# Substitutions in a nanobody against a TfoX domain protein

The target is a TfoX N-terminal domain-containing protein from Rubellimicrobium mesophilum. The site considered here spans helices and their neighbouring loops.

Target sequence: MDLAMRDRDLEQRLRADLTTRDGITETTMFGSLAFLLRGNLLACASHEGLLARLGRGNEGWALALPGVTTPMSGTRSMKGWVRLPPGLAADPALRARVLDAATAFVASLPPK

Starting nanobody: QVQLAESGGGLVQAGGSLRLSCAASGRTDSLIIMGWFRQAPGKERDFVAGIYVRVGTTYYADSVKGRFTITRDNYKNTLYLQMDSLKPEDTAVYYCKGFYFPPNSPEVDDVWGQGTLVTVSS

Computed backbone of the complex, before any changes:
């Protein structure tokens, strides 16, 4: 069994930030806790940090921060998504800005 | 909105040590990341070391790992770079950089200091 670990502190922080928002649900996927907004994937927490869906063209401000990256799915870059390393994801003001931007984008998508 | 001022550069012999300071002023509570960069004559500005301000996590370029130490004094809003085992290759102008949120903006902005020259003689 690979030792890819969940980040329980980050999960707790995301729950605190997100579960009072209307339409939020949780699921577990591939060693991460994922949050959906009306069925669309919004954000994930894992030992690698916070993965958030900002939308193509909306991720530039976050990618300007050193250590923030475009995540990969296999060999494909997930454009419109960002990964904040755990040190940045622990910053509550930065985390709130990222989650608000992700919520705004995902809320614009048709529900599933 | 944030201003940065470096000090501590100078001439030092190879194997010696030097400590750089970067005093931050203004809206320092808006800082997210601070770091050190350096530029040798005729070369691009290269990353040296960084710190995530709120959590304190540090990270380094491979070329300085084990020789340089970045720290921050939260009360003085001052970033430090302790440089040990200096080599002639470390000769450069060293710049402090900060990333911050400006007021009334969703954007991240950055700011550079003026630079401080470090010369390492053989």
């Amino acid at each position: 069994m690979d030792l890819a670990m969940r980040d329980r502190d980050l999960e707790q922080r995301l729950r605190a930030d997100l579960t009072t928002r209307d339409g939020i649900t949780e699921t577990t996927m591939f060693g991460s806790l994922a949050f959906l907004l009306r069925g669309n994937l919004l954000a994930c927490a894992s030992h690698e940090g916070l993965l958030a869906r900002l939308g193509r063209g909306n991720e530039g401000w976050a990618l300007a921060l050193p250590g923030v990256t475009t995540p990969m799915s296999g060999t494909r870059s997930m454009k419109g998504w960002v990964r904040l390393p755990p040190g940045l994801a622990a910053d509550p003001a930065l985390r709130a800005r990222v989650l608000d931007a992700a919520t705004a984008f995902v809320a614009s998508l048709p529900p599933k | 909105q944030v201003q940065l001022a470096e000090s501590g550069g100078g001439l030092v012999q190879a194997g010696g040590s030097l400590r750089l300071s970067c005093a931050a002023s203004g809206r320092t509570d808006s800082l997210i990341i601070m770091g050190w960069f350096r530029q040798a004559p005729g070369k691009e500005r290269d990353f040296v070391a960084g710190i995530y301000v709120r959590v304190g996590t540090t990270y380094y370029a491979d070329s300085v790992k084990g020789r340089f130490t970045i720290t921050r004094d939260n009360y003085k809003n001052t970033l430090y770079l302790q440089m040990d085992s200096l080599k002639p290759e470390d000769t450069a102008v060293y710049y402090c950089k900060g990333f911050y949120f400006p007021p009334n903006s969703p954007e991240v902005d950055d700011v550079w200091g003026q630079g401080t020259l470090v010369t390492v003689s053989s």

The site comprises helical residues W61, A64, G87, L88, A90, P92, A93, L94 and R97, and loop residues L65, P66, G67, P85 and D91. Numbering is sequential along each chain, not by an antibody scheme.

All structures and binding effects here are computed predictions, not measurements. Each variant is made from and compared with the reference, the best design so far.

## T57N+F101N

Problem: Binder T57 (CDR2) and F101 (CDR3) have no assignable contacts, because the starting nanobody has no reliable pose. Can T57N+F101N out-bind it in the prediction?

Solution: No, it is predicted to fall short. The pose stays uncertain, so contacts offer no explanation.

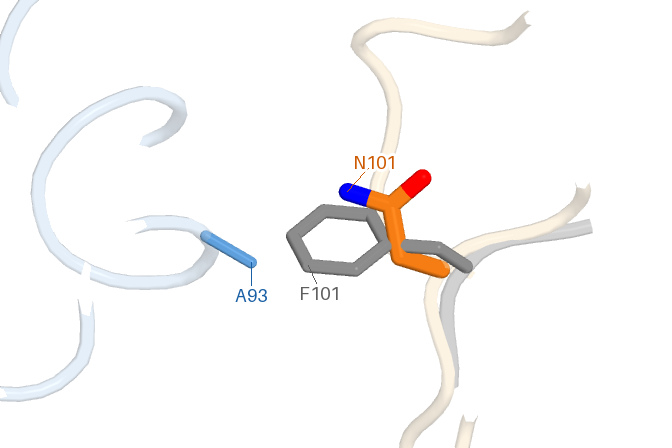
F101N near target A93, with the old binder laid onto the new pose; old side chains are gray, new ones orange and target residues blue. The close-ups each come from a single predicted structure, whose polar contacts are dashed; the text follows the consensus of the predictions, so the two can differ.

## I32S

Problem: Binder I32 (CDR1) has no established partner. Predict the consequence of I32S for target engagement.

Solution: Probably weaker engagement. Losing hydrophobic surface may matter, but there is no dependable pose to confirm this.

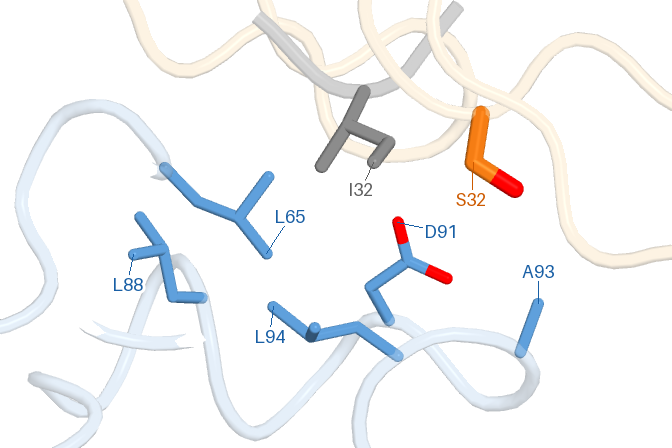
I32S with target L65, L88 and L94.

## Y59R

Problem: Binder Y59 (CDR2) also lacks defined contacts. Would you expect Y59R to push affinity up or down?

Solution: Down, by prediction. With a positive charge replacing the ring, placement remains unresolved, as does the cause.

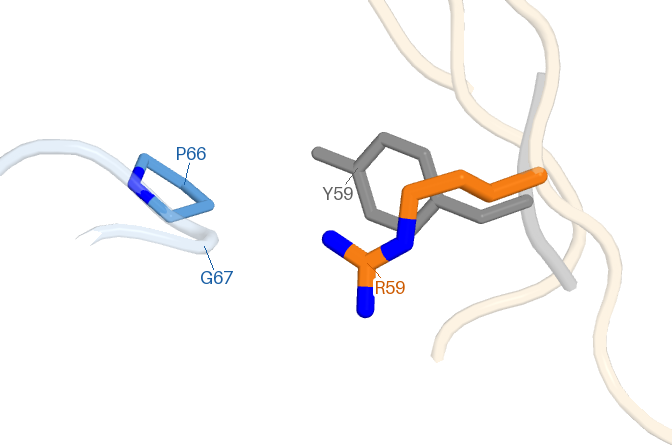
Y59R with target P66 and G67.

## Y52R

Problem: The partners of binder Y52 (CDR2) are undetermined. Is Y52R expected to out-bind the reference?

Solution: No, predicted binding weakens, again without an interpretable interface. The starting design remains the reference.

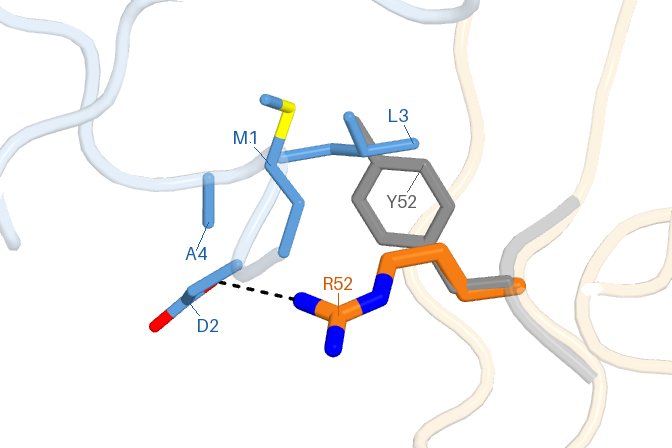
Y52R with target M1 to A4, the old binder laid onto the new pose.

## Y59L+E107G

Problem: Neither Y59 nor E107 (CDR3) of the binder has a settled contact. Predict how Y59L+E107G affects engagement.

Solution: Probably much stronger engagement, and this variant becomes the reference. A defined pose appears: L59 rests against target P66, and G107 forms a backbone hydrogen bond with target R97. Leucine plausibly suits the nonpolar proline ring, while removing glutamate may let CDR3 approach the helix. Neither substitution can be credited alone.

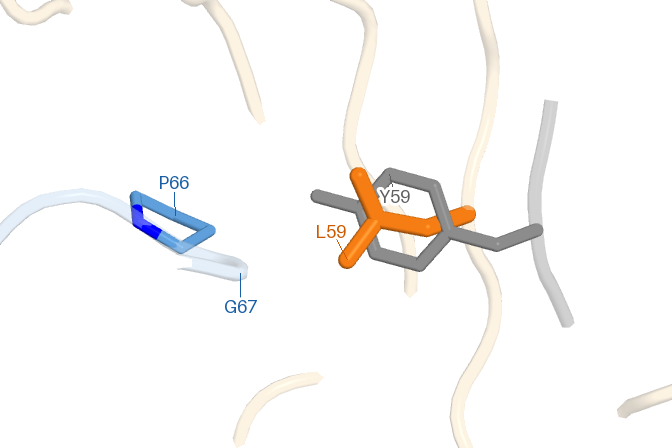
Y59L with target P66 and G67.

## Y52H+R54T

Problem: Binder Y52 now hydrogen-bonds to the backbone of target P66 and lies against P85, G87 and L88. Binder R54 (CDR2) forms a salt bridge with target D91. Does Y52H+R54T move predicted affinity up or down?

Solution: Sharply down, and the modelled pose becomes unreliable. Histidine may be too short for tyrosine's hydrogen bond, and threonine cannot supply a salt bridge. Either loss could contribute.

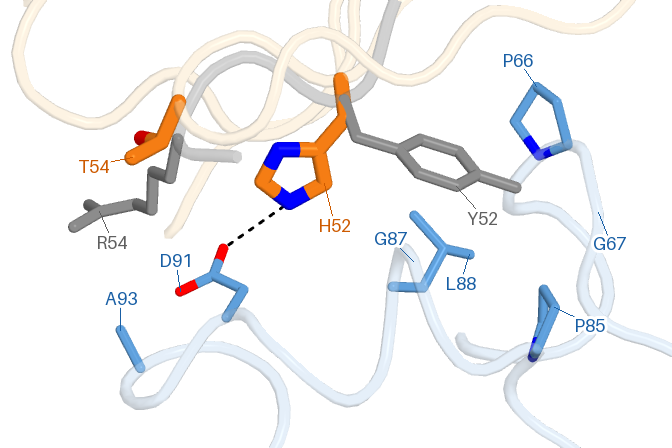
Y52H+R54T with target P66, P85, G87, L88 and D91.

## Y52D+P102F

Problem: Binder Y52 spans target P66 and L88, while binder P102 (CDR3) grazes target R97. Can Y52D+P102F out-bind the reference in the prediction?

Solution: No, it is predicted to fall far short, with no trustworthy pose. A short, charged aspartate seems ill-suited to tyrosine's largely nonpolar surroundings, though the bulky phenylalanine may also interfere.

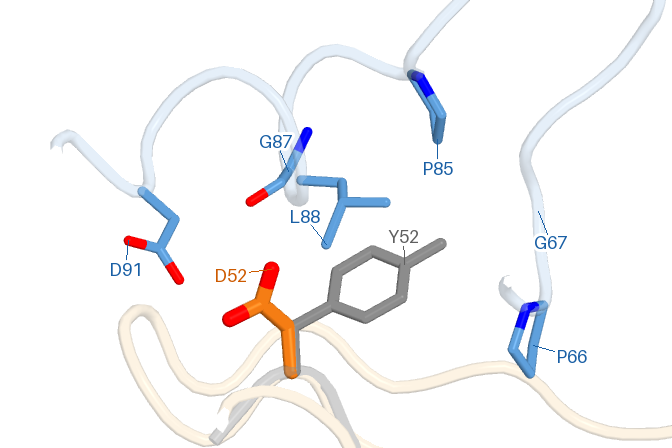
Y52D laid onto the earlier design's pose, with target P66, P85, G87 and L88.

## F99L+G107V

Problem: Binder F99 (CDR3) covers target L65 and P66, and binder G107 hydrogen-bonds to target R97. Predict the consequence of F99L+G107V.

Solution: Probably much weaker engagement, and the placement is lost. Leucine may cover less than the aromatic ring, or branched valine may distort the backbone facing R97.

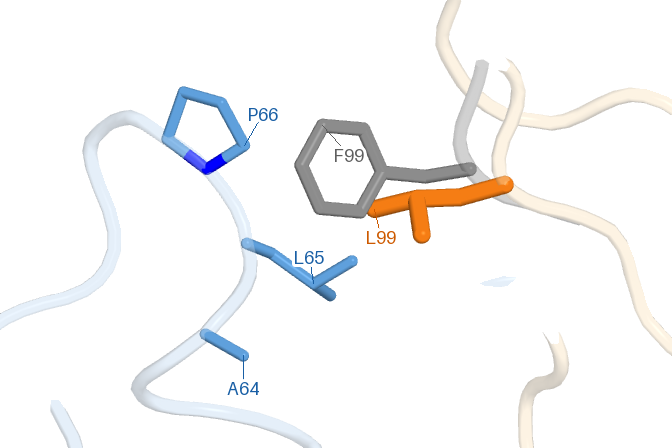
F99L with target A64, L65 and P66.

## F99Y+G107W

Problem: Starting from those same F99 and G107 contacts, would you expect F99Y+G107W to raise or lower affinity?

Solution: Predicted affinity falls. Y99 still covers target L65 and P66, while W107 meets target W61 but loses the bond to R97. Binder P106 gains a backbone hydrogen bond to R97, and binder V55 reaches target G87. These contacts do not readily explain the decline, and they show that new contacts need not improve a design.

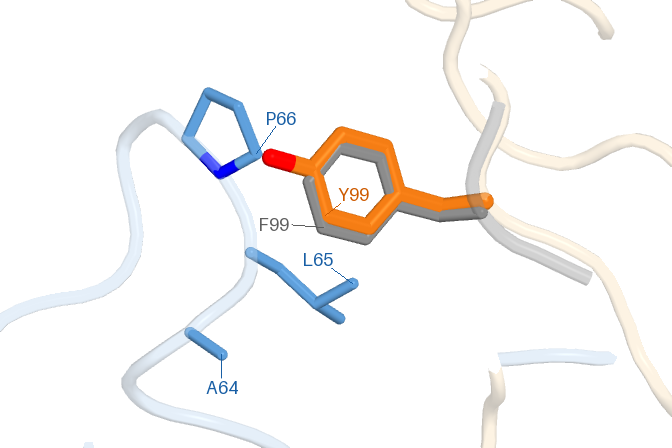
F99Y with target A64, L65 and P66.

## Y52W+V55T

Problem: Binder Y52 bonds to the target's P66 backbone, and binder V55 (CDR2) touches target A90 and D91. Is Y52W+V55T expected to out-bind the reference?

Solution: No, predicted binding is far weaker and the pose uncertain. Tryptophan is larger than tyrosine and lacks its hydroxyl, so it may fit poorly, but this pair alone cannot separate the substitutions.

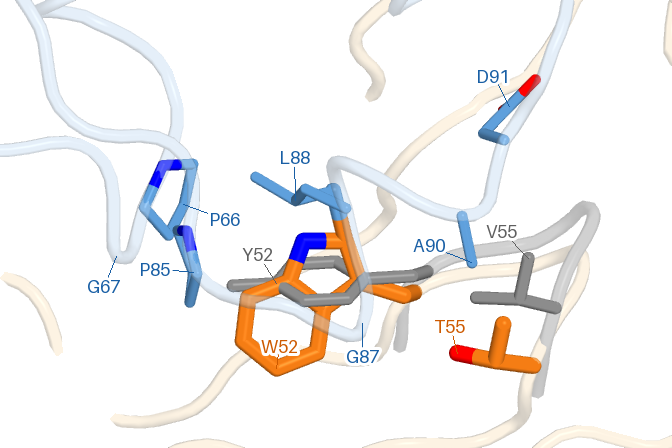
Y52W+V55T with target P66, G87, L88, A90 and D91.

## I33D+V108Y

Problem: Binder I33 (CDR1) nestles against target L65, P66 and L88, and binder V108 (CDR3) against target W61 and L65. Predict engagement after I33D+V108Y.

Solution: Probably far weaker, with no well-defined complex. Burying aspartate among hydrophobic residues is likely costly, and tyrosine may overfill valine's space.

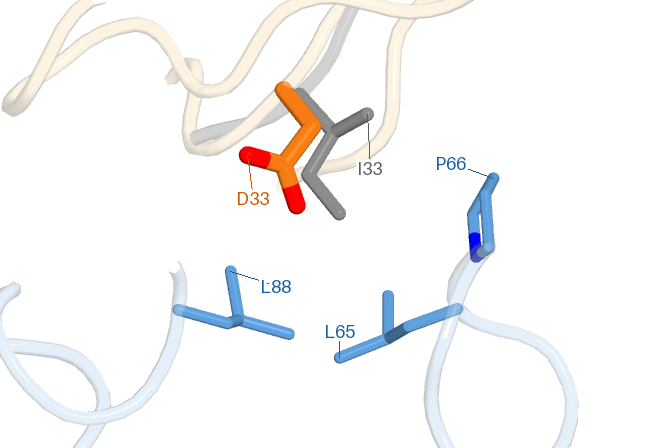
I33D laid onto the earlier design's pose, with target L65, P66 and L88.

## V55T+T57S

Problem: Binder V55 touches target A90 and D91, and binder T57 touches target G87. In your view, does V55T+T57S push predicted affinity up or down?

Solution: Up, by prediction, making this the reference. T55 contacts target G87 and A90 and hydrogen-bonds to the G87 backbone, which S57 only brushes past. Threonine keeps valine's shape while adding a hydroxyl, a plausible benefit beside exposed backbone, although T57S may contribute. The result also points to Y52W as the likelier liability in Y52W+V55T.

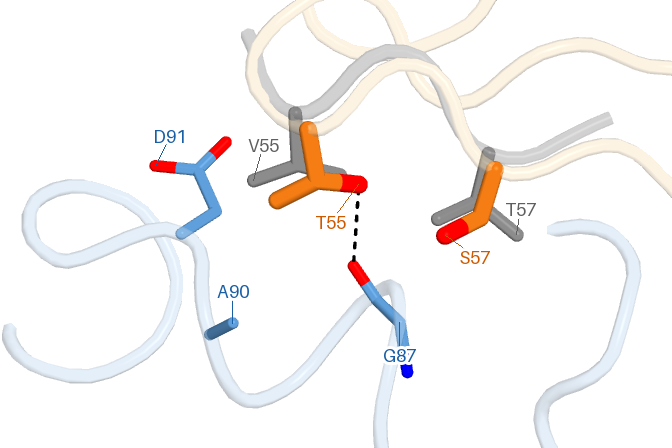
V55T+T57S with target G87, A90 and D91.

## P102V

Problem: Binder P102 makes only glancing contact with target R97. Can P102V out-bind the reference in the prediction?

Solution: No, it is predicted to fall short. V102 finds no consistent partner, and binder V108 loses contact with target L65. Proline's constrained backbone may therefore shape CDR3 for its neighbours.

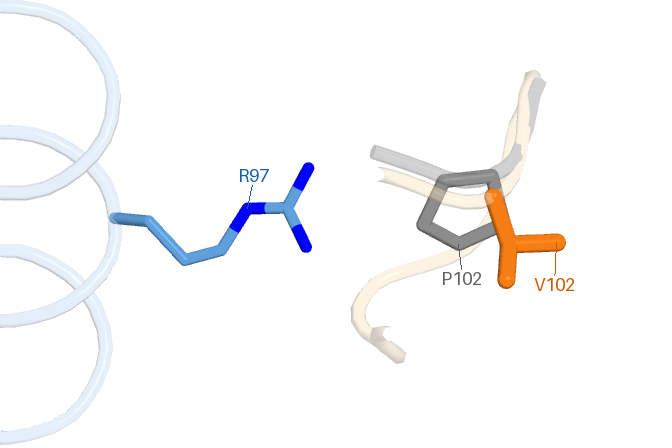
P102V with target R97.

## F101L

Problem: Binder F101 sits against target A93, L94 and R97. Predict the consequence of F101L for engagement.

Solution: Probably stronger engagement, and F101L joins the reference. L101 keeps the same partners. Binder P102 gains a backbone hydrogen bond to target R97, while binder I32 and R54 reach target L65 and P92, respectively. The R54 salt bridge to target D91 and the T55 contact with target A90 disappear. The smaller leucine may let the nanobody settle more snugly against the helix.

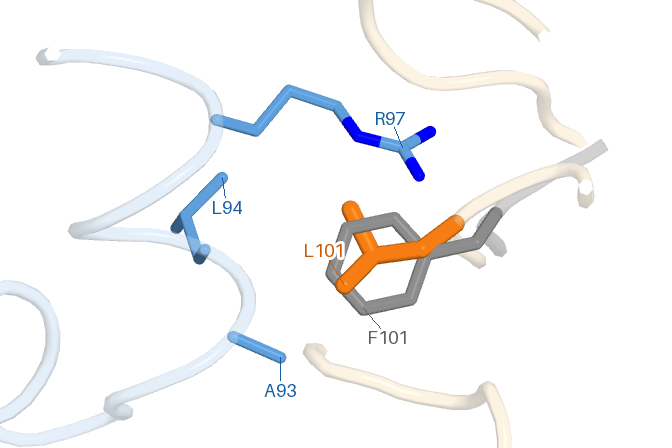
F101L with target A93, L94 and R97.

## F99V

Problem: Binder F99 lies over target L65 and P66. Would you expect F99V to send affinity up or down?

Solution: Down, in the prediction. V99 scarcely reaches L65 and leaves P66, and binder I32 also loses L65. Valine appears too short to fill this space.

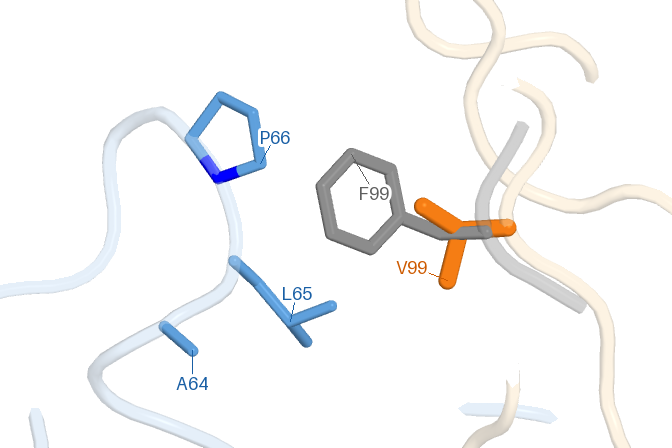
F99V with target A64, L65 and P66.

## R54Q+G107P

Problem: Binder R54 touches target D91 and P92, and binder G107 hydrogen-bonds to target R97. Is R54Q+G107P expected to out-bind the reference?

Solution: No, the prediction is roughly a tie, so the reference stays. Q54 keeps both partners. P107 retains the backbone bond and touches target W61, while binder S105 loses its backbone bond to R97. Gains and losses may cancel, but neither a charge at 54 nor glycine at 107 appears essential here.

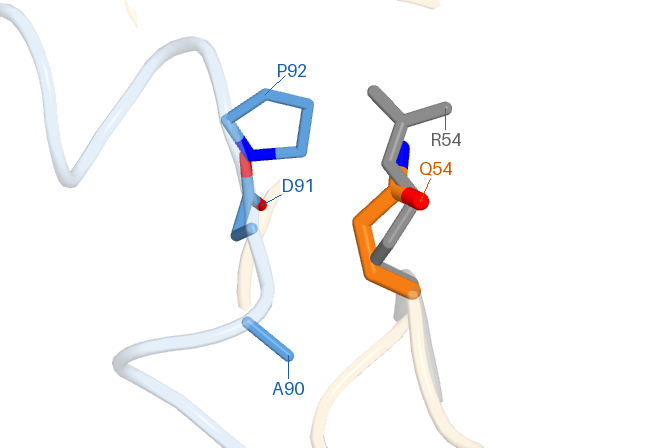
R54Q with target A90, D91 and P92.

## What this target wants

The best design carries V55T+T57S+Y59L+F101L+E107G. It has a confidently modelled interface and is predicted to bind far better than the start.

Final sequence: QVQLAESGGGLVQAGGSLRLSCAASGRTDSLIIMGWFRQAPGKERDFVAGIYVRTGSTLYADSVKGRFTITRDNYKNTLYLQMDSLKPEDTAVYYCKGFYLPPNSPGVDDVWGQGTLVTVSS

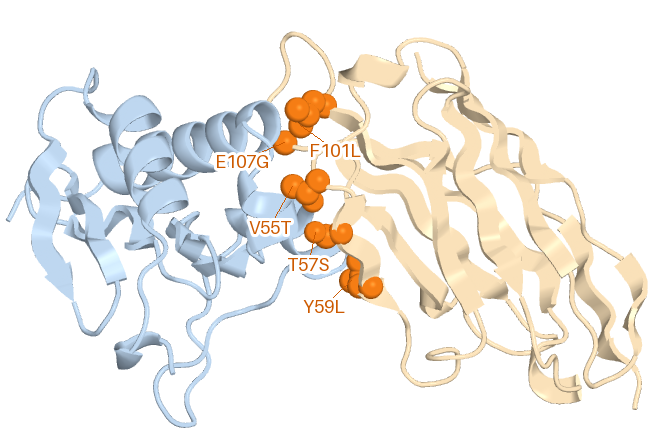
The final complex, with the target pale blue, the binder pale orange and side chains that differ from the start as orange spheres.

The predictions favor hydrophobic coverage of target L65 and P66, supplied by binder I32, I33, L59, F99, V108 and framework F47. Phenylalanine fares better than valine at 99, whereas leucine beats phenylalanine at 101, against target A93, L94 and R97. Size has to match the location.

They also favor hydrogen bonds around that patch: binder Y52 and T55 to the backbones of target P66 and G87, and the binder backbone at P102, S105 and G107 to target R97. Proline suits 102, and compact glycine or proline appears acceptable at 107.

The predictions argue against valine at 99 or 102. With less certainty, because the evidence comes from paired substitutions or unresolved poses, they also discourage replacing Y52, placing serine at 32, aspartate at 33 or arginine at 59, and adding large aromatic side chains at 107 or 108.